Designing a minibinder against threonylcarbamoyl-AMP synthase

The target is threonylcarbamoyl-AMP synthase from Pseudomonadota.

Target sequence: MSTAESREGAQPGLHAYLRRGGVIAYPTESCYGLGCDPRNAAALRRLIRLKGRDAGKGMLLIADRYRRLQPFVGALSPTGRARMRRSWPGPVTWVVPASRRCPPELTGGRTTVAVRVTAHRPAAALCRSLGTALVSTSANKSGHTPAKTAAQCRRMFGARVRVVDGRIGTRRRPSTLIDLATGKILRA

Starting binder sequence: MLTSFSEEEIEELAERLQEKHGVDTSVFRRFLKEFRRANPEAGISLDSTLDELQNLFFLWYFYQ

Modelled complex:
């Protein structure tokens, strides 16, 4: 039995690091993402600072299954919920009503939140091993190309970010983004 | 049949975004190009106003 098994899962001490407000870089479908515990407001503010002053852009929540996203999602019609769930796991992010539990750092003062059940196995395994949804935003400083390797993440962020090594997916662009309320595709 | 916004309506929104929100018109035009391509039947399932189009733009921009 190999002890190198499960590099896709949590690294030692990662749960405690995230609980204390740590920021991670981890592989997603098209690039490395920066993430943190969505319930930790200090972590969210740290992540925003890492992205620079123009980091008022939205951040996503990803998970390995919808149940981990449910606390952050407001009321949905049965039709809306079914449509959303038919796309998952997959590279589709939905903009949905935010629950009152969503911190303003996550919603940017809007009443919606962007959520995805990812099909990217390293990211899903990470969420599963941590037992929580993760914040996701591209691993870049404002105006720069997102990192695609662990080495790029380390050069870009240094000790301020713990890097979870892994392969990014094969997508060349970010997830598809759909507004649930209007059904319109914001990003294909 | 789908309805779309007139060129005059689009120009009005572009000016509003520039004047009131400081949005470069090239950014708004990139949104329109991408949005129309992604939603070839824009308006089939949406009773749109200029305010709704503006809201969709800001959602798109927020997640760029």
């Amino acid at each position: 039995m190999s002890t190198a098994e499960s590099r896709e899962g949590a690294q030692p001490g990662l749960h405690a690091y995230l609980r204390r407000g740590g920021v991670i870089a981890y592989p997603t479908e098209s690039c490395y993402g920066l993430g943190c515990d969505p319930r930790n407001a200090a972590a969210l503010r740290r992540l925003i600072r890492l992205k620079g002053r123009d980091a008022g852009k939205g951040m996503l929540l990803i998970a390995d299954r919808y149940r981990r996203l449910q606390p952050f999602v407001g009321a949905l019609s049965p039709t809306g919920r079914a449509r959303m769930r038919r796309s998952w796991p997959g590279p589709v992010t939905w903009v949905v009503p935010a629950s009152r539990r969503c911190p303003p750092e996550l919603t940017g003062g809007r009443t919606t939140v962007a959520v995805r059940v990812t099909a990217h196995r390293p990211a899903a395994a990470l969420c599963r091993s941590l037992g929580t949804a993760l914040v996701s935003t591209s691993a870049n400083k404002s105006g720069h190309t997102p990192a695609k390797t662990a080495a790029q993440c380390r050069r870009m962020f240094g000790a301020r970010v713990r890097v979870v090594d892994g392969r990014i997916g094969t997508r060349r662009r970010p997830s598809t983004l759909i507004d649930l309320a209007t059904g319109k595709i914001l990003r294909a | 049949m789908l309805t779309s916004f007139s060129e005059e309506e689009i120009e009005e929104l572009a000016e509003r975004l520039q004047e009131k929100h400081g949005v470069d018109t090239s950014v708004f035009r990139r949104f329109l190009k991408e949005f129309r391509r992604a939603n070839p039947e824009a308006g089939i399932s949406l009773d749109s106003t200029l305010d709704e189009l503006q809201n969709l733009f800001f959602l798109w921009y927020f997640y760029q």

Nothing here is measured in the laboratory: all structures and binding effects are computed predictions.

Step 1. Problem: Classify the predicted effect of L59F/F62L on binding as increased, decreased or unchanged. Solution: Greatly decreased. In the starting binder's third helix, L59 rests against target R110, D179 and L186, while F62 lies along the target's G56–G58 loop, T107, G108 and R110. The variant has no reliable pose. Crowding at 59 or loss of the broad ring at 62 could be responsible.

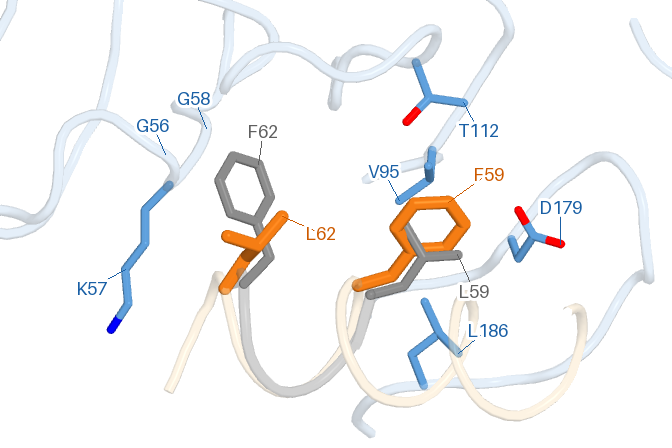
L59F/F62L near target G56–G58, D179 and L186, with old side chains gray, new ones orange and target residues blue. Here and below, any dashes link polar atoms that lie close in one sampled model; the description keeps to bonds found in a majority of the models.

Step 2. Problem: If L56F/W60N were made, would you expect a stronger or weaker binder? Solution: Much weaker. Binder L56, in the third helix, nestles among target D179, T182, K184 and L186, whereas binder W60 only grazes L186. The variant cannot be placed confidently, so the effects of a bulkier 56 and a smaller, polar 60 stay unresolved.

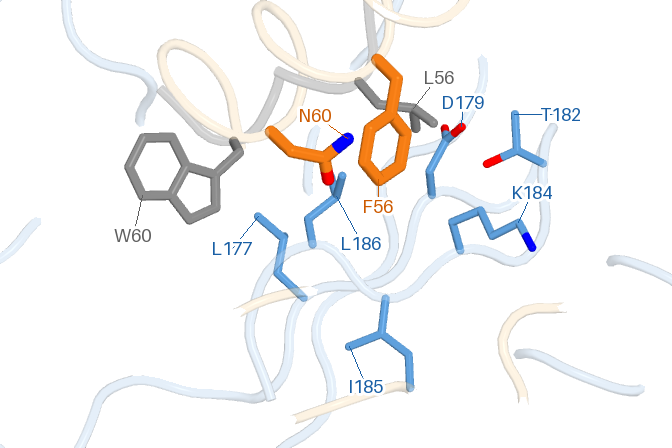
L56F/W60N laid onto the earlier design's pose, near target D179, T182, K184 and L186.

Step 3. Problem: Is the binder predicted to be worse after E41V/L46M/Y61R/F62M than the running best? Solution: No, it is about the same, and the starting design stays. Binder positions 41 and 46 make no lasting target contact, and 61 only brushes target K57 either way. M62 keeps the backbone hydrogen bond to target G58 and the contact with R110, but loses the ring's other packing. Binder Y63 also loses its hydrogen bond to target A114. These losses do not explain the tie.

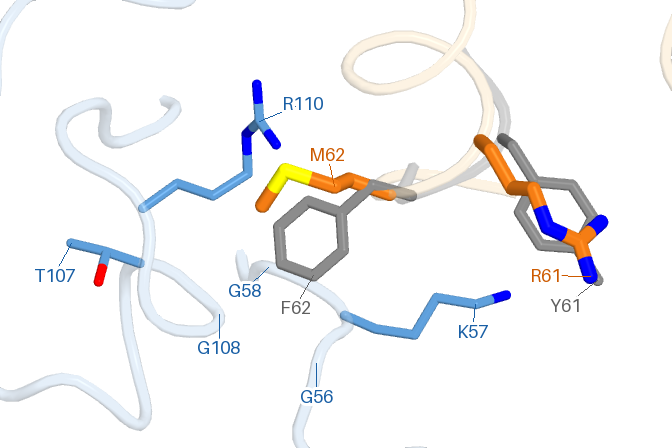
Y61R/F62M beside target G56–G58, T107, G108 and R110.

Step 4. Problem: Tag the predicted binding of N39D/E41D/G43E/Q64D as better, worse or tie. Solution: Far worse. N39, in the binder's second helix, packs against target K184 and I185 and hydrogen-bonds to the I185 backbone. D39 does neither, perhaps because aspartate lacks the amide's hydrogen-bond donor. Binder D41 and E43 make no steady contact. Terminal D64 gains a salt bridge to target R187, but binder Y63 trades its hydrogen bonds with target A114 and R187 for bonds to T112.

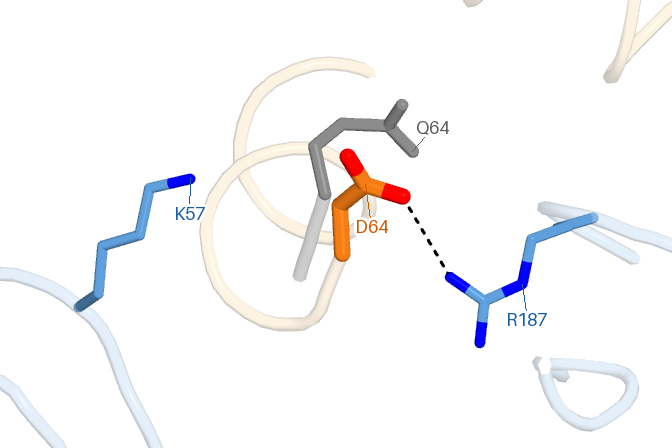
Q64D with target K57 and R187.

Step 5. Problem: Good or bad for predicted binding: N55R/Y61D? Solution: Good, and this variant becomes the running best. In the binder's third helix, N55 and Y61 only skim target R110 and K57, respectively. Now R55 forms a salt bridge with target D179, and D61 forms another with K57, along with a backbone hydrogen bond. Matching these charges probably outweighs binder L59's lost packing on R110 and D179, though neither change is tested alone.

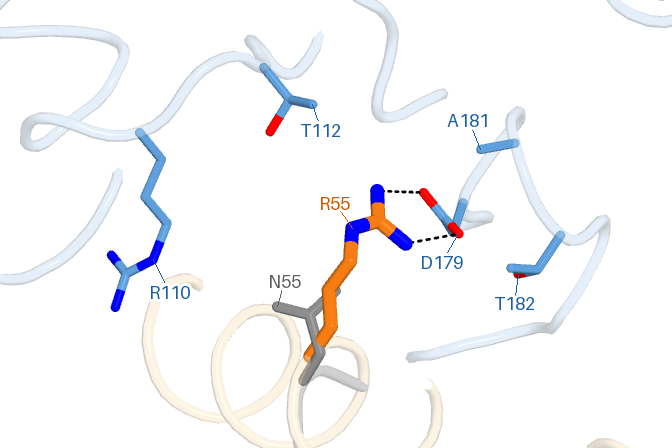
N55R near target R110, D179 and T182.

Step 6. Problem: Is L46V/L59E a predicted improvement or regression over the running best? Solution: A regression. Binder loop position 46 stays off the target. Binder L59 now sits on hydrophobic target V95 and L186. E59 gains a salt bridge to target R110 and a hydrogen bond to T112, but leaves L186 and approaches the negative D179. Repulsion and the cost of burying a charge plausibly exceed the gains.

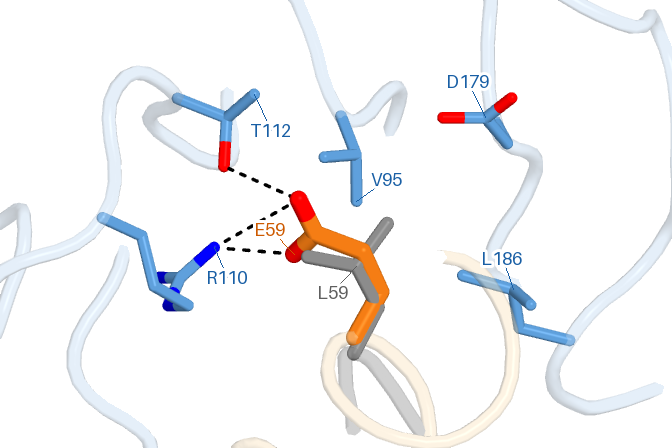
L59E among target V95, R110, T112, D179 and L186.

Step 7. Problem: Classify the predicted effect of L56Q/W60Y/D61E/F62M on binding as increased, decreased or unchanged. Solution: Decreased. All four lie in the binder's third helix. Q56 hydrogen-bonds to target T182 but gives up packing on D179 and K184, while Y60 adds contact with target R187. The longer E61 loses both the salt bridge and the hydrogen bond to target K57, and M62 again sheds most of the ring's packing. Since F62M also appears in the tie at step 3, it may not be the main cause.

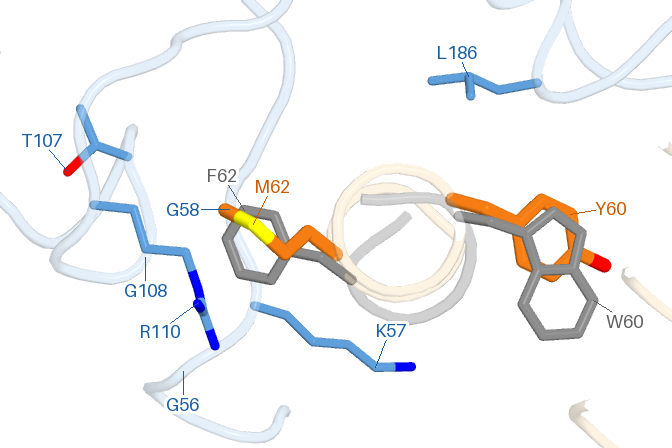
W60Y/F62M near target G56–G58, R110 and L186.

Step 8. Problem: If N39M/L46D were made, would you expect a stronger or weaker binder? Solution: Much weaker, with no dependable pose. Methionine cannot reproduce the side-chain hydrogen bonding of binder N39, which bonds to the target's I185 backbone. Binder L46 has no steady target contact, but a charge there could disturb the binder's own fold.

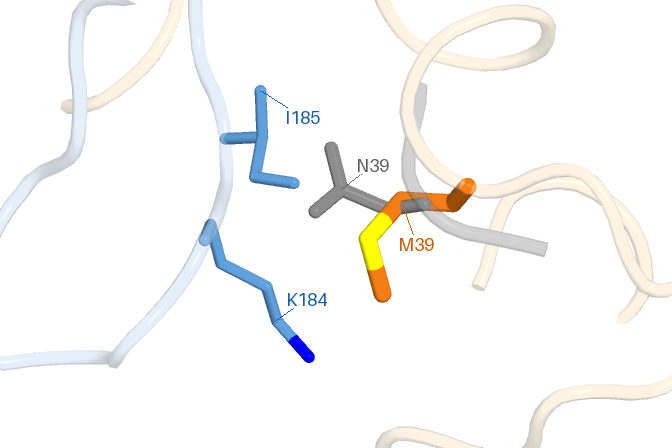
N39M beside target K184 and I185.

Step 9. Problem: Is the binder predicted to be worse after I44W/L46E/R55M/L59Y than the running best? Solution: Yes, far worse. Binder loop residues W44 and E46 make no steady target contact. Neutral M55 forfeits the salt bridge to target D179, and Y59 packs on target R110 and D179 instead of V95 and L186. Both the lost charge pair and the displaced hydrophobic contact are likely contributors.

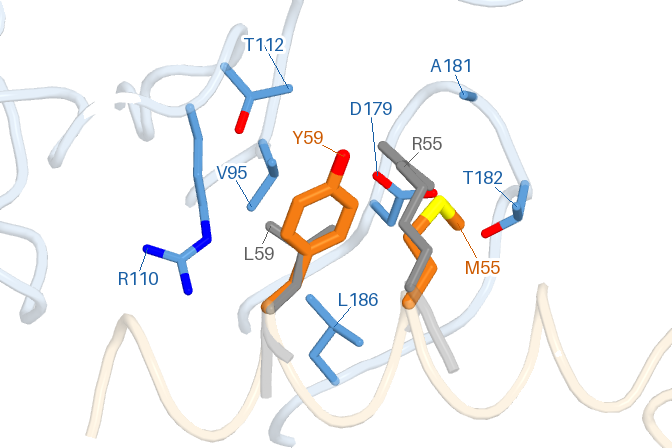
R55M/L59Y near target V95, R110, D179 and L186.

Step 10. Problem: Tag the predicted binding of T3E/P40T/L56H/F58L as better, worse or tie. Solution: Better, and all four changes carry forward into the new running best. Binder positions 3 and 40 stay clear of the target, and 58 only grazes target R110. H56 keeps leucine's packing on target D179, K184 and L186, adds packing on T182, and hydrogen-bonds to D179 and T182. A ring with polar nitrogens seems to suit this partly polar site, although the other changes may share the credit. Binder F35 and I44 also gain contact with target I185.

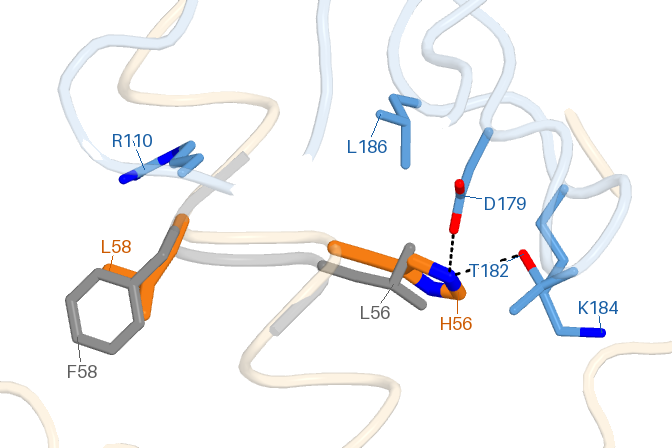
L56H/F58L near target R110, D179, T182, K184 and L186.

Step 11. Problem: Good or bad for predicted binding: A38L/N39Y/S45W/Q64D? Solution: Very bad. In the running best, binder A38 and N39 lie against target I185, loop residue S45 makes a backbone hydrogen bond to target K184, and Q64 just reaches target R187. The variant finds no trustworthy pose. Three larger side chains may crowd the K184–I185 strand, and the N39 hydrogen bond is probably lost too.

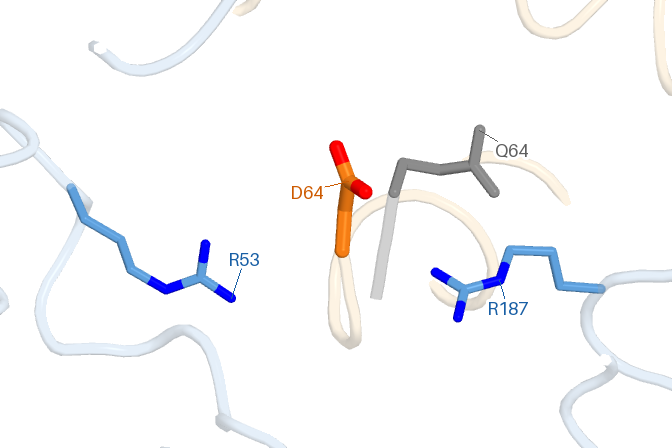
Q64D with target R53 and R187.

Step 12. Problem: Is S45Q/R55H/H56K/F62Y a predicted improvement or regression over the running best? Solution: A large regression, without a reliable pose. The changes strike the binder's links to target K184 (S45), D179 (R55 and H56), T182 (H56) and the G56–G58 loop (F62). Histidine is shorter than arginine and mostly neutral, lysine lacks a ring, and tyrosine needs room for its hydroxyl. No single cause can be picked out.

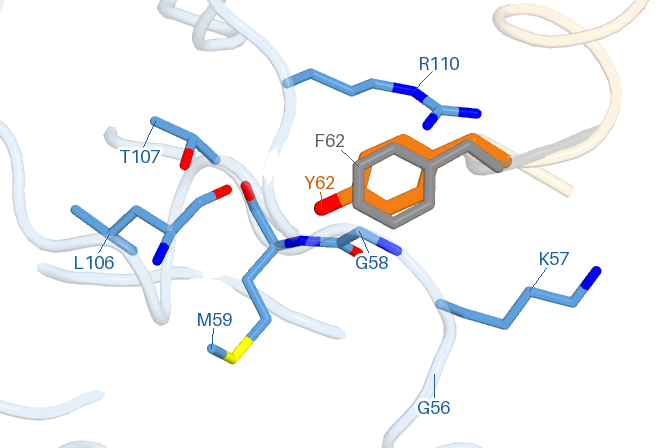
F62Y laid onto the earlier design's pose, near target G56–G58, T107 and R110.

Step 13. Problem: Classify the predicted effect of H56M/W60Q on binding as increased, decreased or unchanged. Solution: Greatly decreased, and the pose is uncertain. Methionine cannot replace binder H56's hydrogen bonds to target D179 and T182. Yet leucine lacks them too and holds a pose in earlier designs, so losing binder W60 may also matter, despite its faint contact with target L186 and R187.

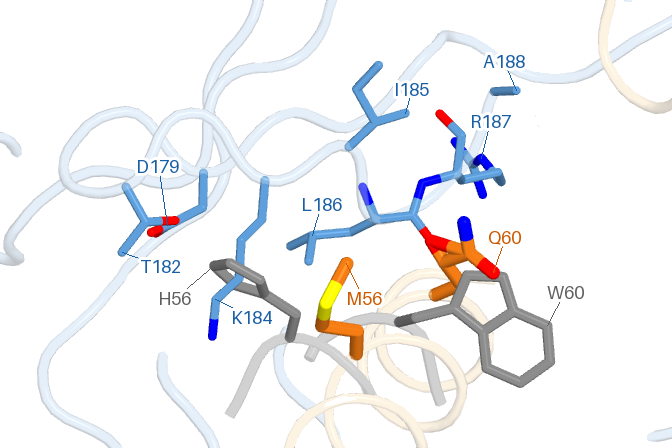
H56M/W60Q near target D179, T182, L186 and R187.

Step 14. Problem: If S45W/L59D were made, would you expect a stronger or weaker binder? Solution: Much weaker. Binder W45 hydrogen-bonds to the target's I185 backbone instead of K184, and D59 trades packing on target V95 for a salt bridge to R110. The binder shifts, and its F35 loses contact with target K184, I185 and L186. As in step 6, pairing position 59 with R110 appears not to repay what is lost.

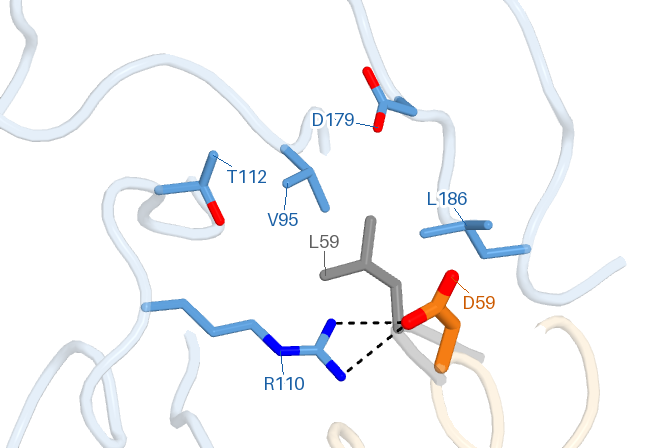
L59D among target V95, R110, D179 and L186.

Step 15. Problem: Is the binder predicted to be worse after A38G/S45T/L58F/Y63A than the running best? Solution: Yes, far worse, and no convincing pose emerges. Binder Y63 packs on target G58, L60, A114 and L177 and hydrogen-bonds to the A114 backbone, so trimming it to alanine is the leading suspect. Binder G38 also removes a side chain resting on target I185. S45T alters a binder residue bonded to target K184, while L58F restores the starting residue.

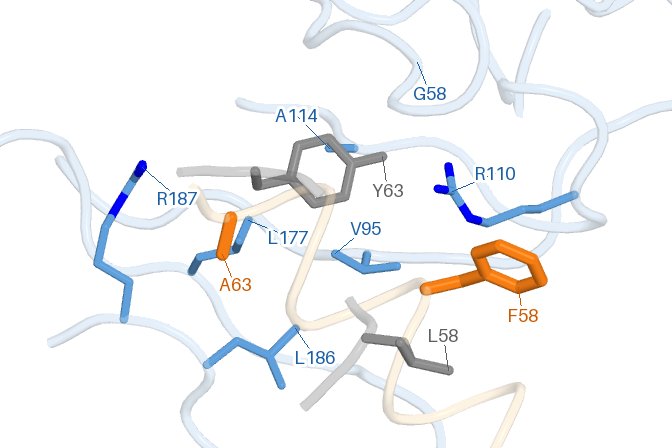
L58F/Y63A near target G58, R110, A114 and L177.

Step 16. Problem: Tag the predicted binding of D47S/L59V as better, worse or tie. Solution: Tie, so the running best stays. Binder loop residue S47 retains the backbone hydrogen bond to target K184, and V59 still packs on target V95 and L186. A smaller aliphatic side chain seems adequate there. Binder H56 loses its hydrogen bond to target D179, while binder E52 gains contact with target T182.

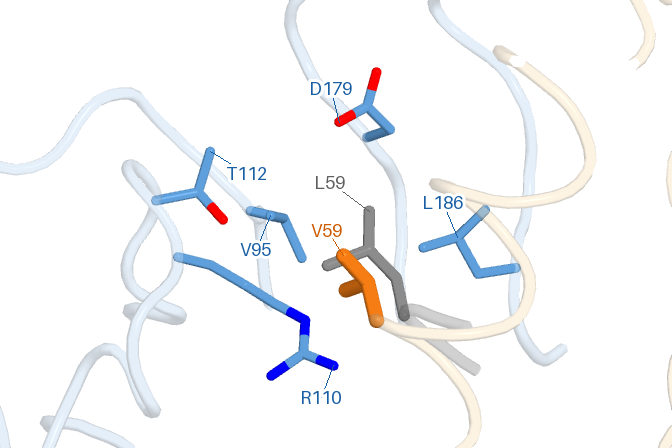
L59V near target V95, R110 and L186.

Step 17. Problem: Good or bad for predicted binding: E34P/N39F? Solution: Very bad, with no credible pose. Binder E34 hardly reaches target A188, but proline may break the second helix. Phenylalanine also cannot supply binder N39's side-chain hydrogen bonding at the target's I185 backbone. Either change could account for the result.

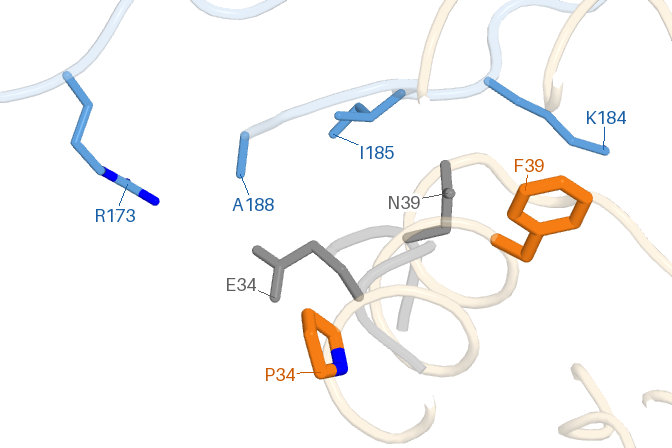
E34P/N39F laid onto the earlier design's pose, near target K184, I185 and A188.

The best design overall comes from step 10 and carries T3E/P40T/N55R/L56H/F58L/Y61D. It is predicted to bind better than the start, with a confidently modelled interface.

Final binder sequence: MLESFSEEEIEELAERLQEKHGVDTSVFRRFLKEFRRANTEAGISLDSTLDELQRHFLLWDFYQ

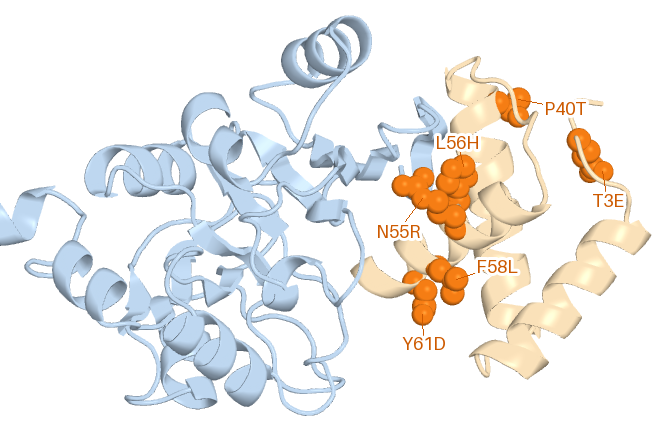
The final complex, with the target pale blue, the binder pale orange and side chains that differ from the start as orange spheres.

The predictions favor a binder whose third helix matches both the shape and the charge of this surface. They favor arginine at 55 for target D179, histidine at 56 for target D179 and T182, and aspartate at 61 for target K57. Position 59 suits leucine or valine against target V95 and L186. F62 covers the target's G56–G58 loop, with methionine tolerated in one combination, and Y63 supplies a ring and hydroxyl near target L60, A114 and L177.

Along the target's K184–L186 strand, the predictions favor keeping binder F35, A38 and I44 for packing, N39 for its hydrogen bond, and the backbone bonds from loop positions 45 and 47. They argue against acidic or aromatic residues at 59, bulk at 45, and trimming Y63. Every variant replacing N39 or W60 also fares worse, although always alongside other changes. A new salt bridge is not enough in these models when it comes at the expense of existing packing or hydrogen bonds.